The target is the bleomycin resistance protein from the Chryseobacterium group.

Target sequence: MLTQVHPKIPMRNKKITREFYINSLGFEEIGTVDFEGYLMIKRDQIELHFFLLETISPLENYGQIYIRTDDIEGLYEDFIRKQIEIHPNGKLQRKPWGQKEFSILDPDGNLLTFGQFSD

Starting minibinder sequence: MKTFKEFLKTLKDVEVTEDEEQIKVIVKDKSKIYIQMAKSGNLYVTDKRGNSKGRLESIEDAKELLIKELEKIKQ

A model of the two together, with the target as the first chain:
């Protein structure tokens, strides 16, 4: 029985990634040991891991994650209130596959898409 | 940004559109990508299908990318 999956995506600067995800996106750092090249964060049931790759180009970073939420409108409004920039092509919109979604880029070009099934 | 807009005016063979939310720049004909500048000044690279290719970290990077895309027109 598989129980969980946690995306592992790159970061160029741990302090910048920590600031964005914790202070802007409301994640919490987890783990008992602070490894220089690694970051683990959690918000609600979502756990993300980052590995240090200082040489990655944001234009060549294929890191993408899709996060489901039970309140897409509330999440979107919270991001707007916090002045988190929405991807110009990822504004809150119902998609043909039945999801209401929006997207952002993190500091290293990882794409985060948030979605809720809209029945 | 005003500085990026001034640079765009110096270029031939680009299509620039602007609305209240963004400036969009397309190199005509051969380019498979375009650049969007959000109100924040952040620069995004997008392919012709609308998929994100990431973002640029500076106006200088955007200038270099546009120049490279414009070189393709010479061929």
């Amino acid at each position: 029985m598989l129980t969980q999956v946690h995306p592992k995506i790159p970061m160029r600067n741990k302090k910048i990634t920590r600031e964005f995800y914790i202070n802007s996106l409301g994640f919490e750092e987890i783990g008992t040991v602070d490894f220089e090249g690694y970051l683990m964060i959690k918000r609600d049931q979502i756990e993300l891991h980052f590995f240090l790759l200082e040489t990655i180009s944001p234009l060549e970073n294929y890191g993408q994650i899709y996060i489901r939420t039970d309140d897409i409108e509330g999440l979107y409004e919270d991001f707007i209130r916090k002045q988190i920039e929405i991807h110009p092509n990822g504004k809150l919109q119902r998609k043909p596959w039945g999801q209401k979604e929006f997207s952002i880029l993190d500091p290293d070009g990882n794409l985060l898409t948030f979605g809720q099934f809209s029945d | 940004m005003k500085t990026f807009k001034e640079f765009l005016k110096t270029l031939k063979d680009v299509e620039v559109t602007e609305d209240e939310e963004q400036i969009k720049v397309i190199v005509k004909d051969k380019s498979k990508i375009y650049i969007q500048m959000a109100k924040s000044g952040n620069l995004y690279v997008t392919d012709k299908r609308g998929n994100s290719k990431g973002r640029l970290e500076s106006i200088e990077d955007a200038k270099e990318l546009l120049i490279k895309e414009l070189e393709k027109i010479k061929q």

All structures and binding outcomes here are computed predictions, not measurements.

## Variant 1

The binder changes are Thr10 to Ser, Gln36 to Phe and Lys68 to Glu, and the predicted verdict is neutral for binding. On strand 3, Phe36 still rests against target Pro88 but cannot reproduce glutamine's hydrogen bond to target Asn89. Binder Tyr34 and Ser52 also lose their contacts, perhaps offset by a new bond from the Gly50 backbone to target Asn89. Helix positions 10 and 68 make no lasting contact. The starting design remains the baseline.

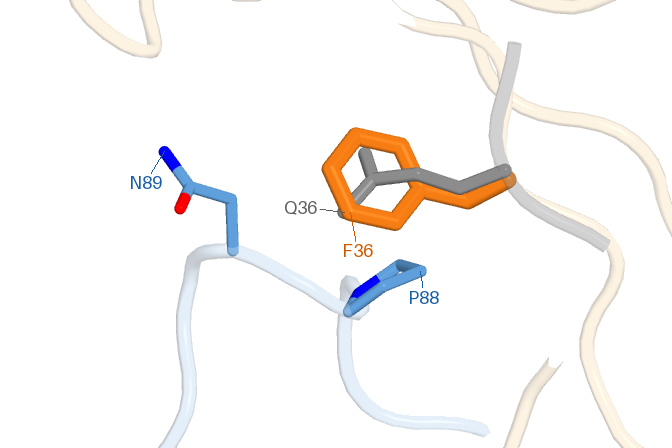
Gln36 to Phe beside target Pro88 and Asn89, with the old side chain gray, the new one orange and target residues blue. Only one of the repeated predictions is pictured each time, with dashes for its possible hydrogen bonds; some don't hold up in repeat predictions, and the text doesn't count them.

## Variant 2

The binder bearing Ala38 to Asn underperforms the baseline in prediction and is dropped. Ala38, on strand 3, only grazes target Glu85. The asparagine variant has no reliable modelled pose, so contacts cannot explain the loss.

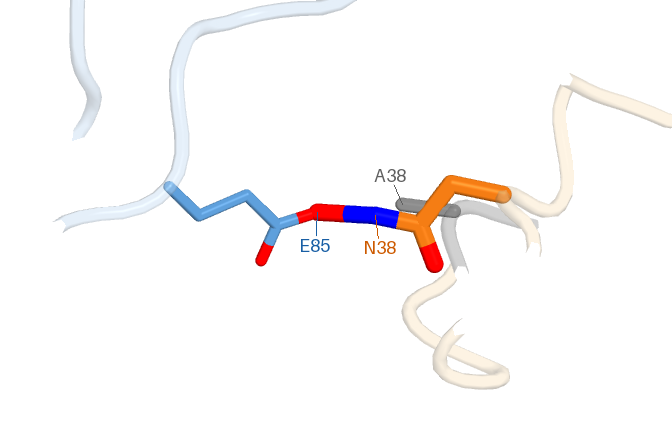
Ala38 to Asn beside target Glu85.

## Variant 3

Gln22 to Gly, Gln36 to Val and Ala38 to Lys are together expected to leave binding about unchanged. Lys38 reaches target Glu85 and Pro88 and hydrogen bonds to the Ile86 backbone, while binder Arg55 gains a bond to the target Asp106 backbone. Losses may cancel these gains: Val36 keeps target Pro88 but gives up Asn89, Gly22 loses a faint contact, and binder Tyr34 and Ser52 lose hydrogen bonds. The baseline stands.

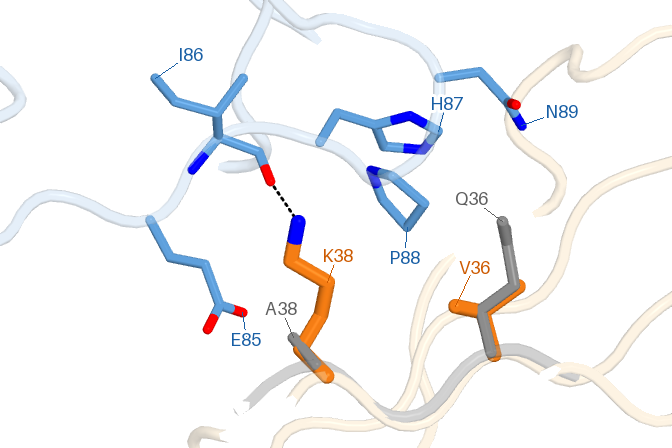
Ala38 to Lys and Gln36 to Val along target Glu85 through Asn89.

## Variant 4

For Ala38 to Met, the predicted verdict is stabilizing for binding. Where alanine hardly reaches the target, methionine lies against its Glu85 and Pro88. The long, flexible, nonpolar side chain probably covers the proline ring and the glutamate's hydrocarbon portion. Met38 joins the baseline.

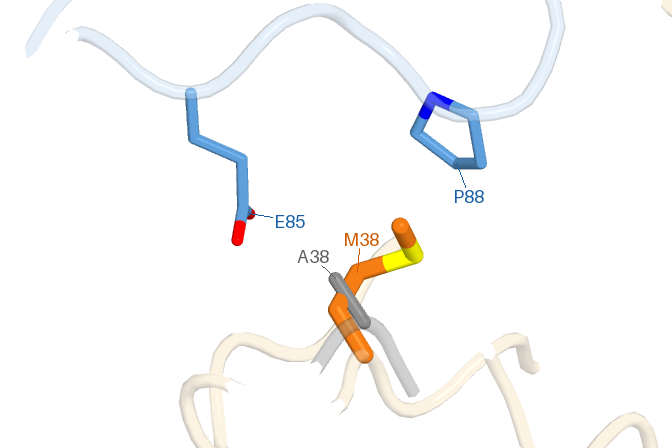
Ala38 to Met beside target Glu85 and Pro88.

## Variant 5

With Lys53 to Leu, the binder is predicted to fall below the baseline. Lysine on strand 5 skims target Pro58, Leu59 and Tyr62, and leucine is just as loosely placed near Pro58, Leu59 and Glu60. Added hydrophobicity brings no firm packing, though these faint contacts do not explain the decline. Lys53 stays.

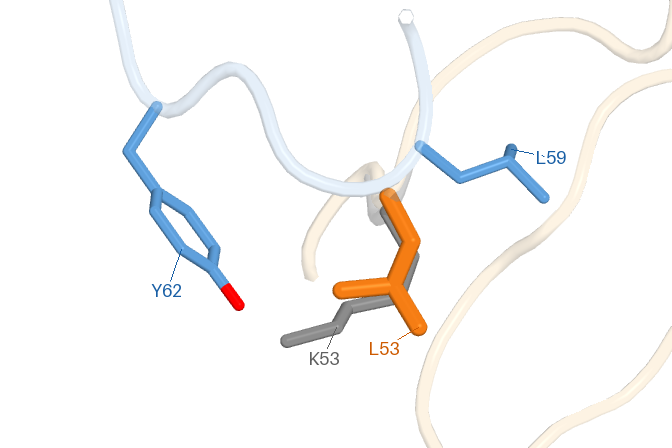
Lys53 to Leu near target Leu59 and Tyr62.

## Variant 6

The expectation is that Asp29 to Ser leaves binding much as it is. Neither residue at this binder loop position steadily engages the target, and the change is not kept.

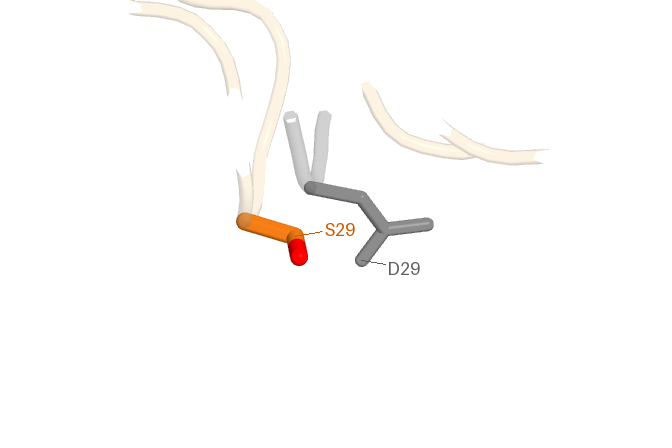
Asp29 to Ser, with no target residue close enough to draw.

## Variant 7

Tyr34 to His, Gly50 to Asn and Leu56 to Met are jointly computed to be neutral. On strand 3, His34 loses tyrosine's hydrogen bond to target Asn89, while loop residue Asn50 packs against Asn89 and bonds to it through its own backbone, possibly an even trade. Met56 meets target Leu59 as leucine does. None is carried forward.

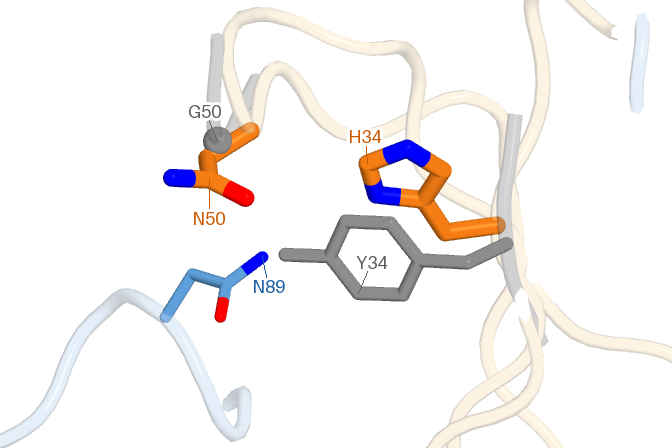
Gly50 to Asn and Tyr34 to His around target Asn89.

## Variant 8

The binder bearing Asn42 to Arg falls far below the baseline in prediction. Asn42, on strand 4, both packs against and hydrogen bonds to target Glu85, whereas the variant cannot be placed with confidence. Arginine's charge should suit a glutamate, so its size or geometry may be the problem. Asn42 stays.

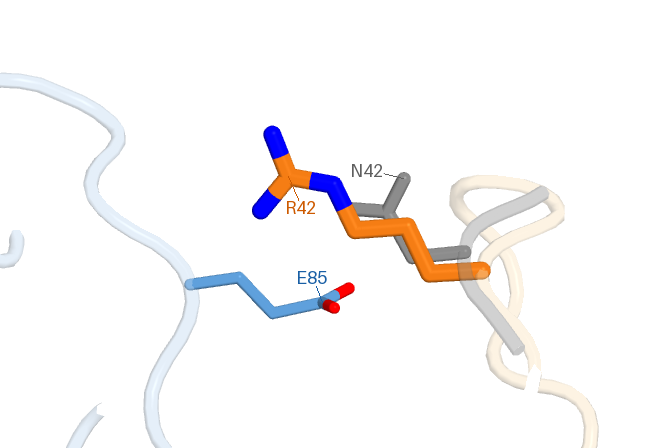
Asn42 to Arg beside target Glu85.

## Variant 9

Tyr34 to Leu, Met38 to Glu and Ser52 to Glu are expected to weaken binding greatly and are discarded. In the baseline, Tyr34 bonds to target Asn89, Met38 covers target Glu85 and Pro88, and Ser52 bonds to target His87. No dependable pose emerges for the variant. Repulsion between binder Glu38 and target Glu85 is plausible, but no single change can be blamed.

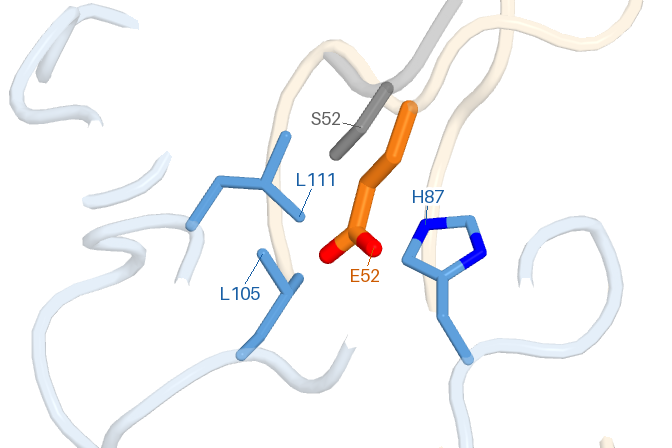
Ser52 to Glu near target His87, Leu105 and Leu111, with the variant laid onto the baseline's pose.

## Variant 10

The changes are Glu21 to Arg, Asn42 to Met and Lys53 to Arg, and the predicted verdict is strongly destabilizing. The first reverses a binder loop charge that pairs with target Lys91, the second removes the amide that bonds to target Glu85, and the third alters a marginal contact. Either of the first two could be costly, but the pose is uncertain and the effects are inseparable. The baseline holds.

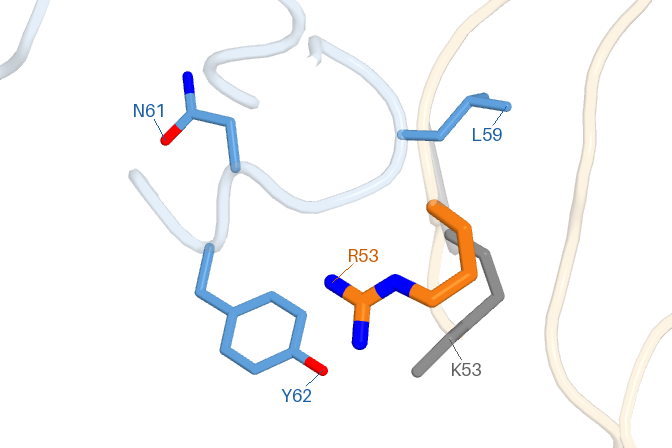
Lys53 to Arg near target Leu59, Asn61 and Tyr62.

## Variant 11

The binder bearing Glu57 to Asp is predicted to outperform the baseline by a wide margin. Both acids form a salt bridge from this loop to target Arg12. The new contacts come from binder Arg55, which gains a backbone-to-backbone hydrogen bond with target Pro58 and packs against target Gly109. Being one methylene shorter, aspartate may draw this segment closer while preserving the charge pair. Asp57 joins Met38 in the baseline.

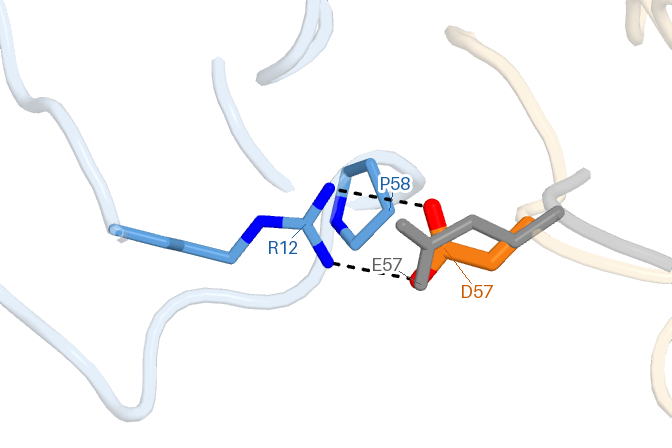
Glu57 to Asp with target Arg12 and Pro58.

## Variant 12

Lys28 to Leu, Gln36 to Thr and Ser52 to Asn are expected to make little difference to binding. Loop residue Ser52 now merely rests against target His87; asparagine adds a hydrogen bond to it and reaches target Leu105 and Leu111. Binder Arg55 also settles against target Pro58. In a possible offset, target Asn89 loses bonds from binder positions 34, 36 and 46 while gaining one from Gly50. Thr36 still meets target Pro88, and position 28 stays out of contact. The set is not kept.

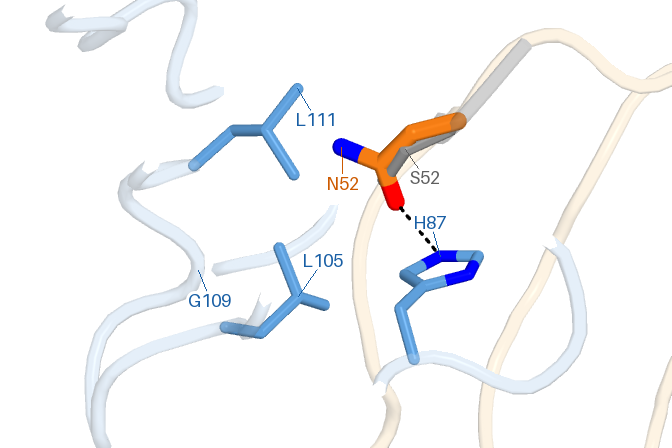
Ser52 to Asn among target His87, Leu105, Gly109 and Leu111.

## Variant 13

For Thr3 to Glu, the computed verdict is neutral. This loop position near the binder's N terminus has no lasting target contact with either side chain, and Thr3 stays.

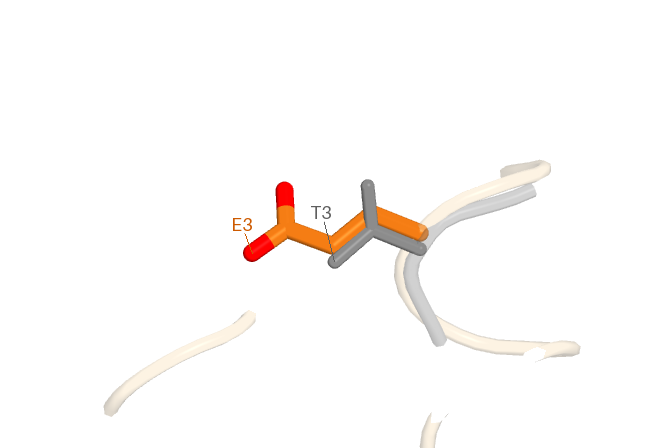
Thr3 to Glu, with no target residue near enough to show.

## Variant 14

With Tyr44 to Met, the binder is predicted to underperform the baseline. Methionine on strand 4 keeps the packing against target His87, Pro88 and Leu105 but loses both the hydrogen bond and the packing with Glu85. Binder Asn42 also stops packing against that glutamate, and binder Gly50 replaces Thr46 in bonding to target Asn89. Tyrosine, which is retained, seems valuable for combining a broad ring with a polar tip.

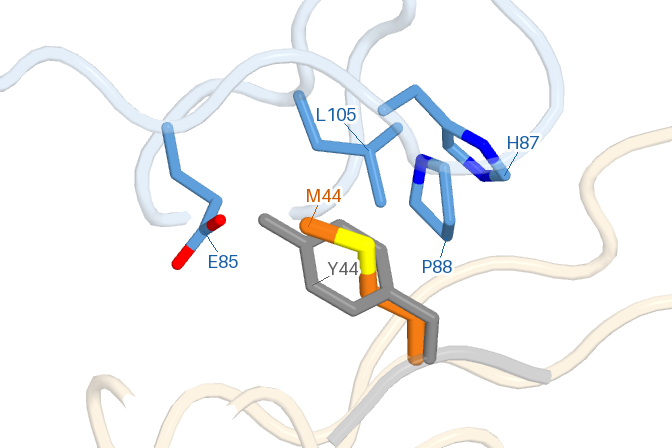
Tyr44 to Met among target Glu85, His87, Pro88 and Leu105.

## Variant 15

Gln36 to Met, Asn42 to Phe and Ser52 to Lys are expected to weaken binding sharply and are dropped. The original residues meet target Pro88 and Asn89, Glu85, and His87 respectively, and the variant has no trustworthy pose. As in variants 8 and 10, a larger residue replaces Asn42, which suggests a shared cause without isolating it here.

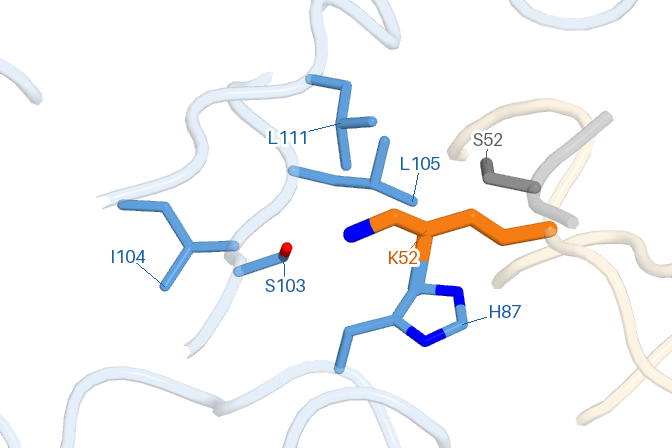
Ser52 to Lys near target His87, Ser103, Ile104, Leu105 and Leu111.

## Variant 16

The change is Lys72 to Glu, and the prediction is neutral for binding. The charge reversal falls on helix 2, at a position with no steady target contact before or after. Lys72 stays.

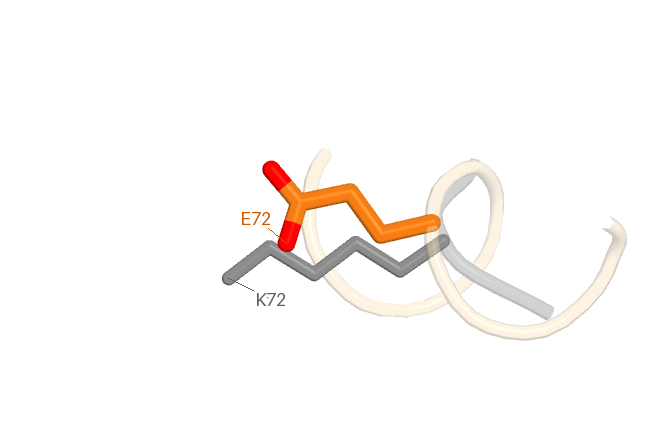
Lys72 to Glu, with no target residue within drawing range.

## Variant 17

The binder bearing Tyr34 to Thr, Ser52 to Asn and Leu65 to Phe outperforms the baseline in prediction. Asn52 adds a hydrogen bond to target His87 and packing against Leu105. On helix 2, the larger Phe65 presses against target Leu59, which leucine only brushes, and binder Arg55 gains packing with target Pro58. Target Asn89 exchanges bonds from binder positions 34 and 46 for one from the Gly50 backbone. Better burial of target Leu59 may help, but no change is isolated, and Asn52 also appears in the neutral variant 12. All three are kept.

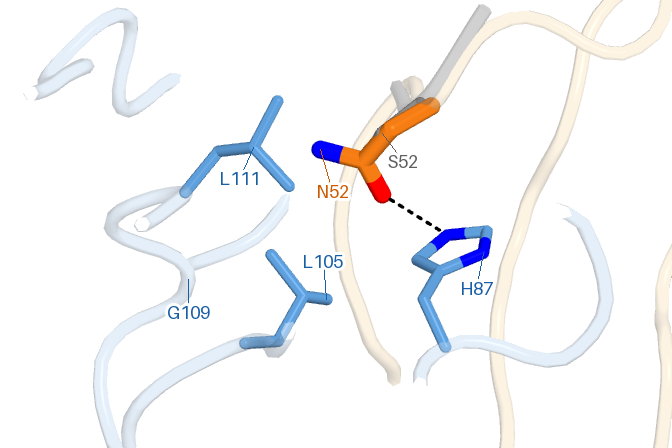
Ser52 to Asn with target His87, Leu105, Gly109 and Leu111.

## What the predictions favor

Variant 17 is the best design overall, carrying Tyr34 to Thr, Ala38 to Met, Ser52 to Asn, Glu57 to Asp and Leu65 to Phe. Its predicted binding is far better than the starting design's, and its interface is modelled with confidence.

Final sequence: MKTFKEFLKTLKDVEVTEDEEQIKVIVKDKSKITIQMMKSGNLYVTDKRGNNKGRLDSIEDAKEFLIKELEKIKQ

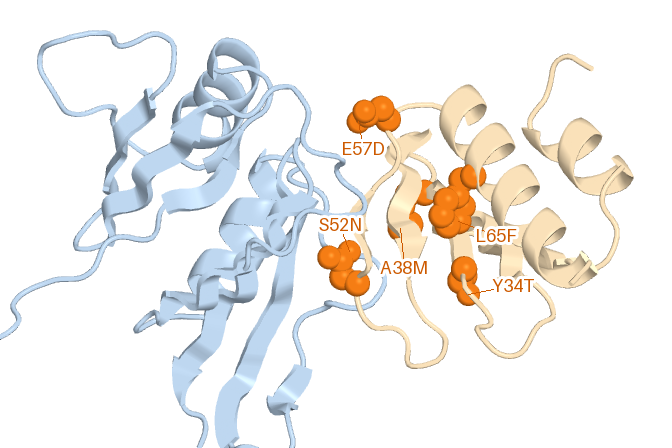
The final complex, with the target pale blue, the binder pale orange and side chains that differ from the start as orange spheres.

Along the target loop from Glu85 to Asn89, the predictions favor hydrogen bonding combined with nonpolar cover. Binder Ser40, the compact amide Asn42 and the aromatic Tyr44 all bond to target Glu85, while the long Met38 joins Tyr44 and Gln36 over target Pro88. A small polar residue at binder position 52 suits target His87. Bonds to target Asn89 appear exchangeable, leaving some freedom at binder positions 34 and 36.

Around target Pro58 and Leu59, the favored design places nonpolar Val45, Leu56 and Phe65 against the leucine, with binder Arg55 spanning target Pro58, Leu105, Asp106, Pro107 and Gly109. Binder acids meet the target's basic residues: Glu21 pairs with Lys91, and Asp57 with Arg12, where the shorter acid is strongly preferred.

The predictions argue against larger residues at binder position 42, methionine at 44, asparagine at 38 and leucine at 53. Arg21, Glu38 and long charged residues at 52 are suspect, though seen only alongside other changes. The changes tried away from the interface, at binder positions 3, 29 and 72, offer no predicted gain.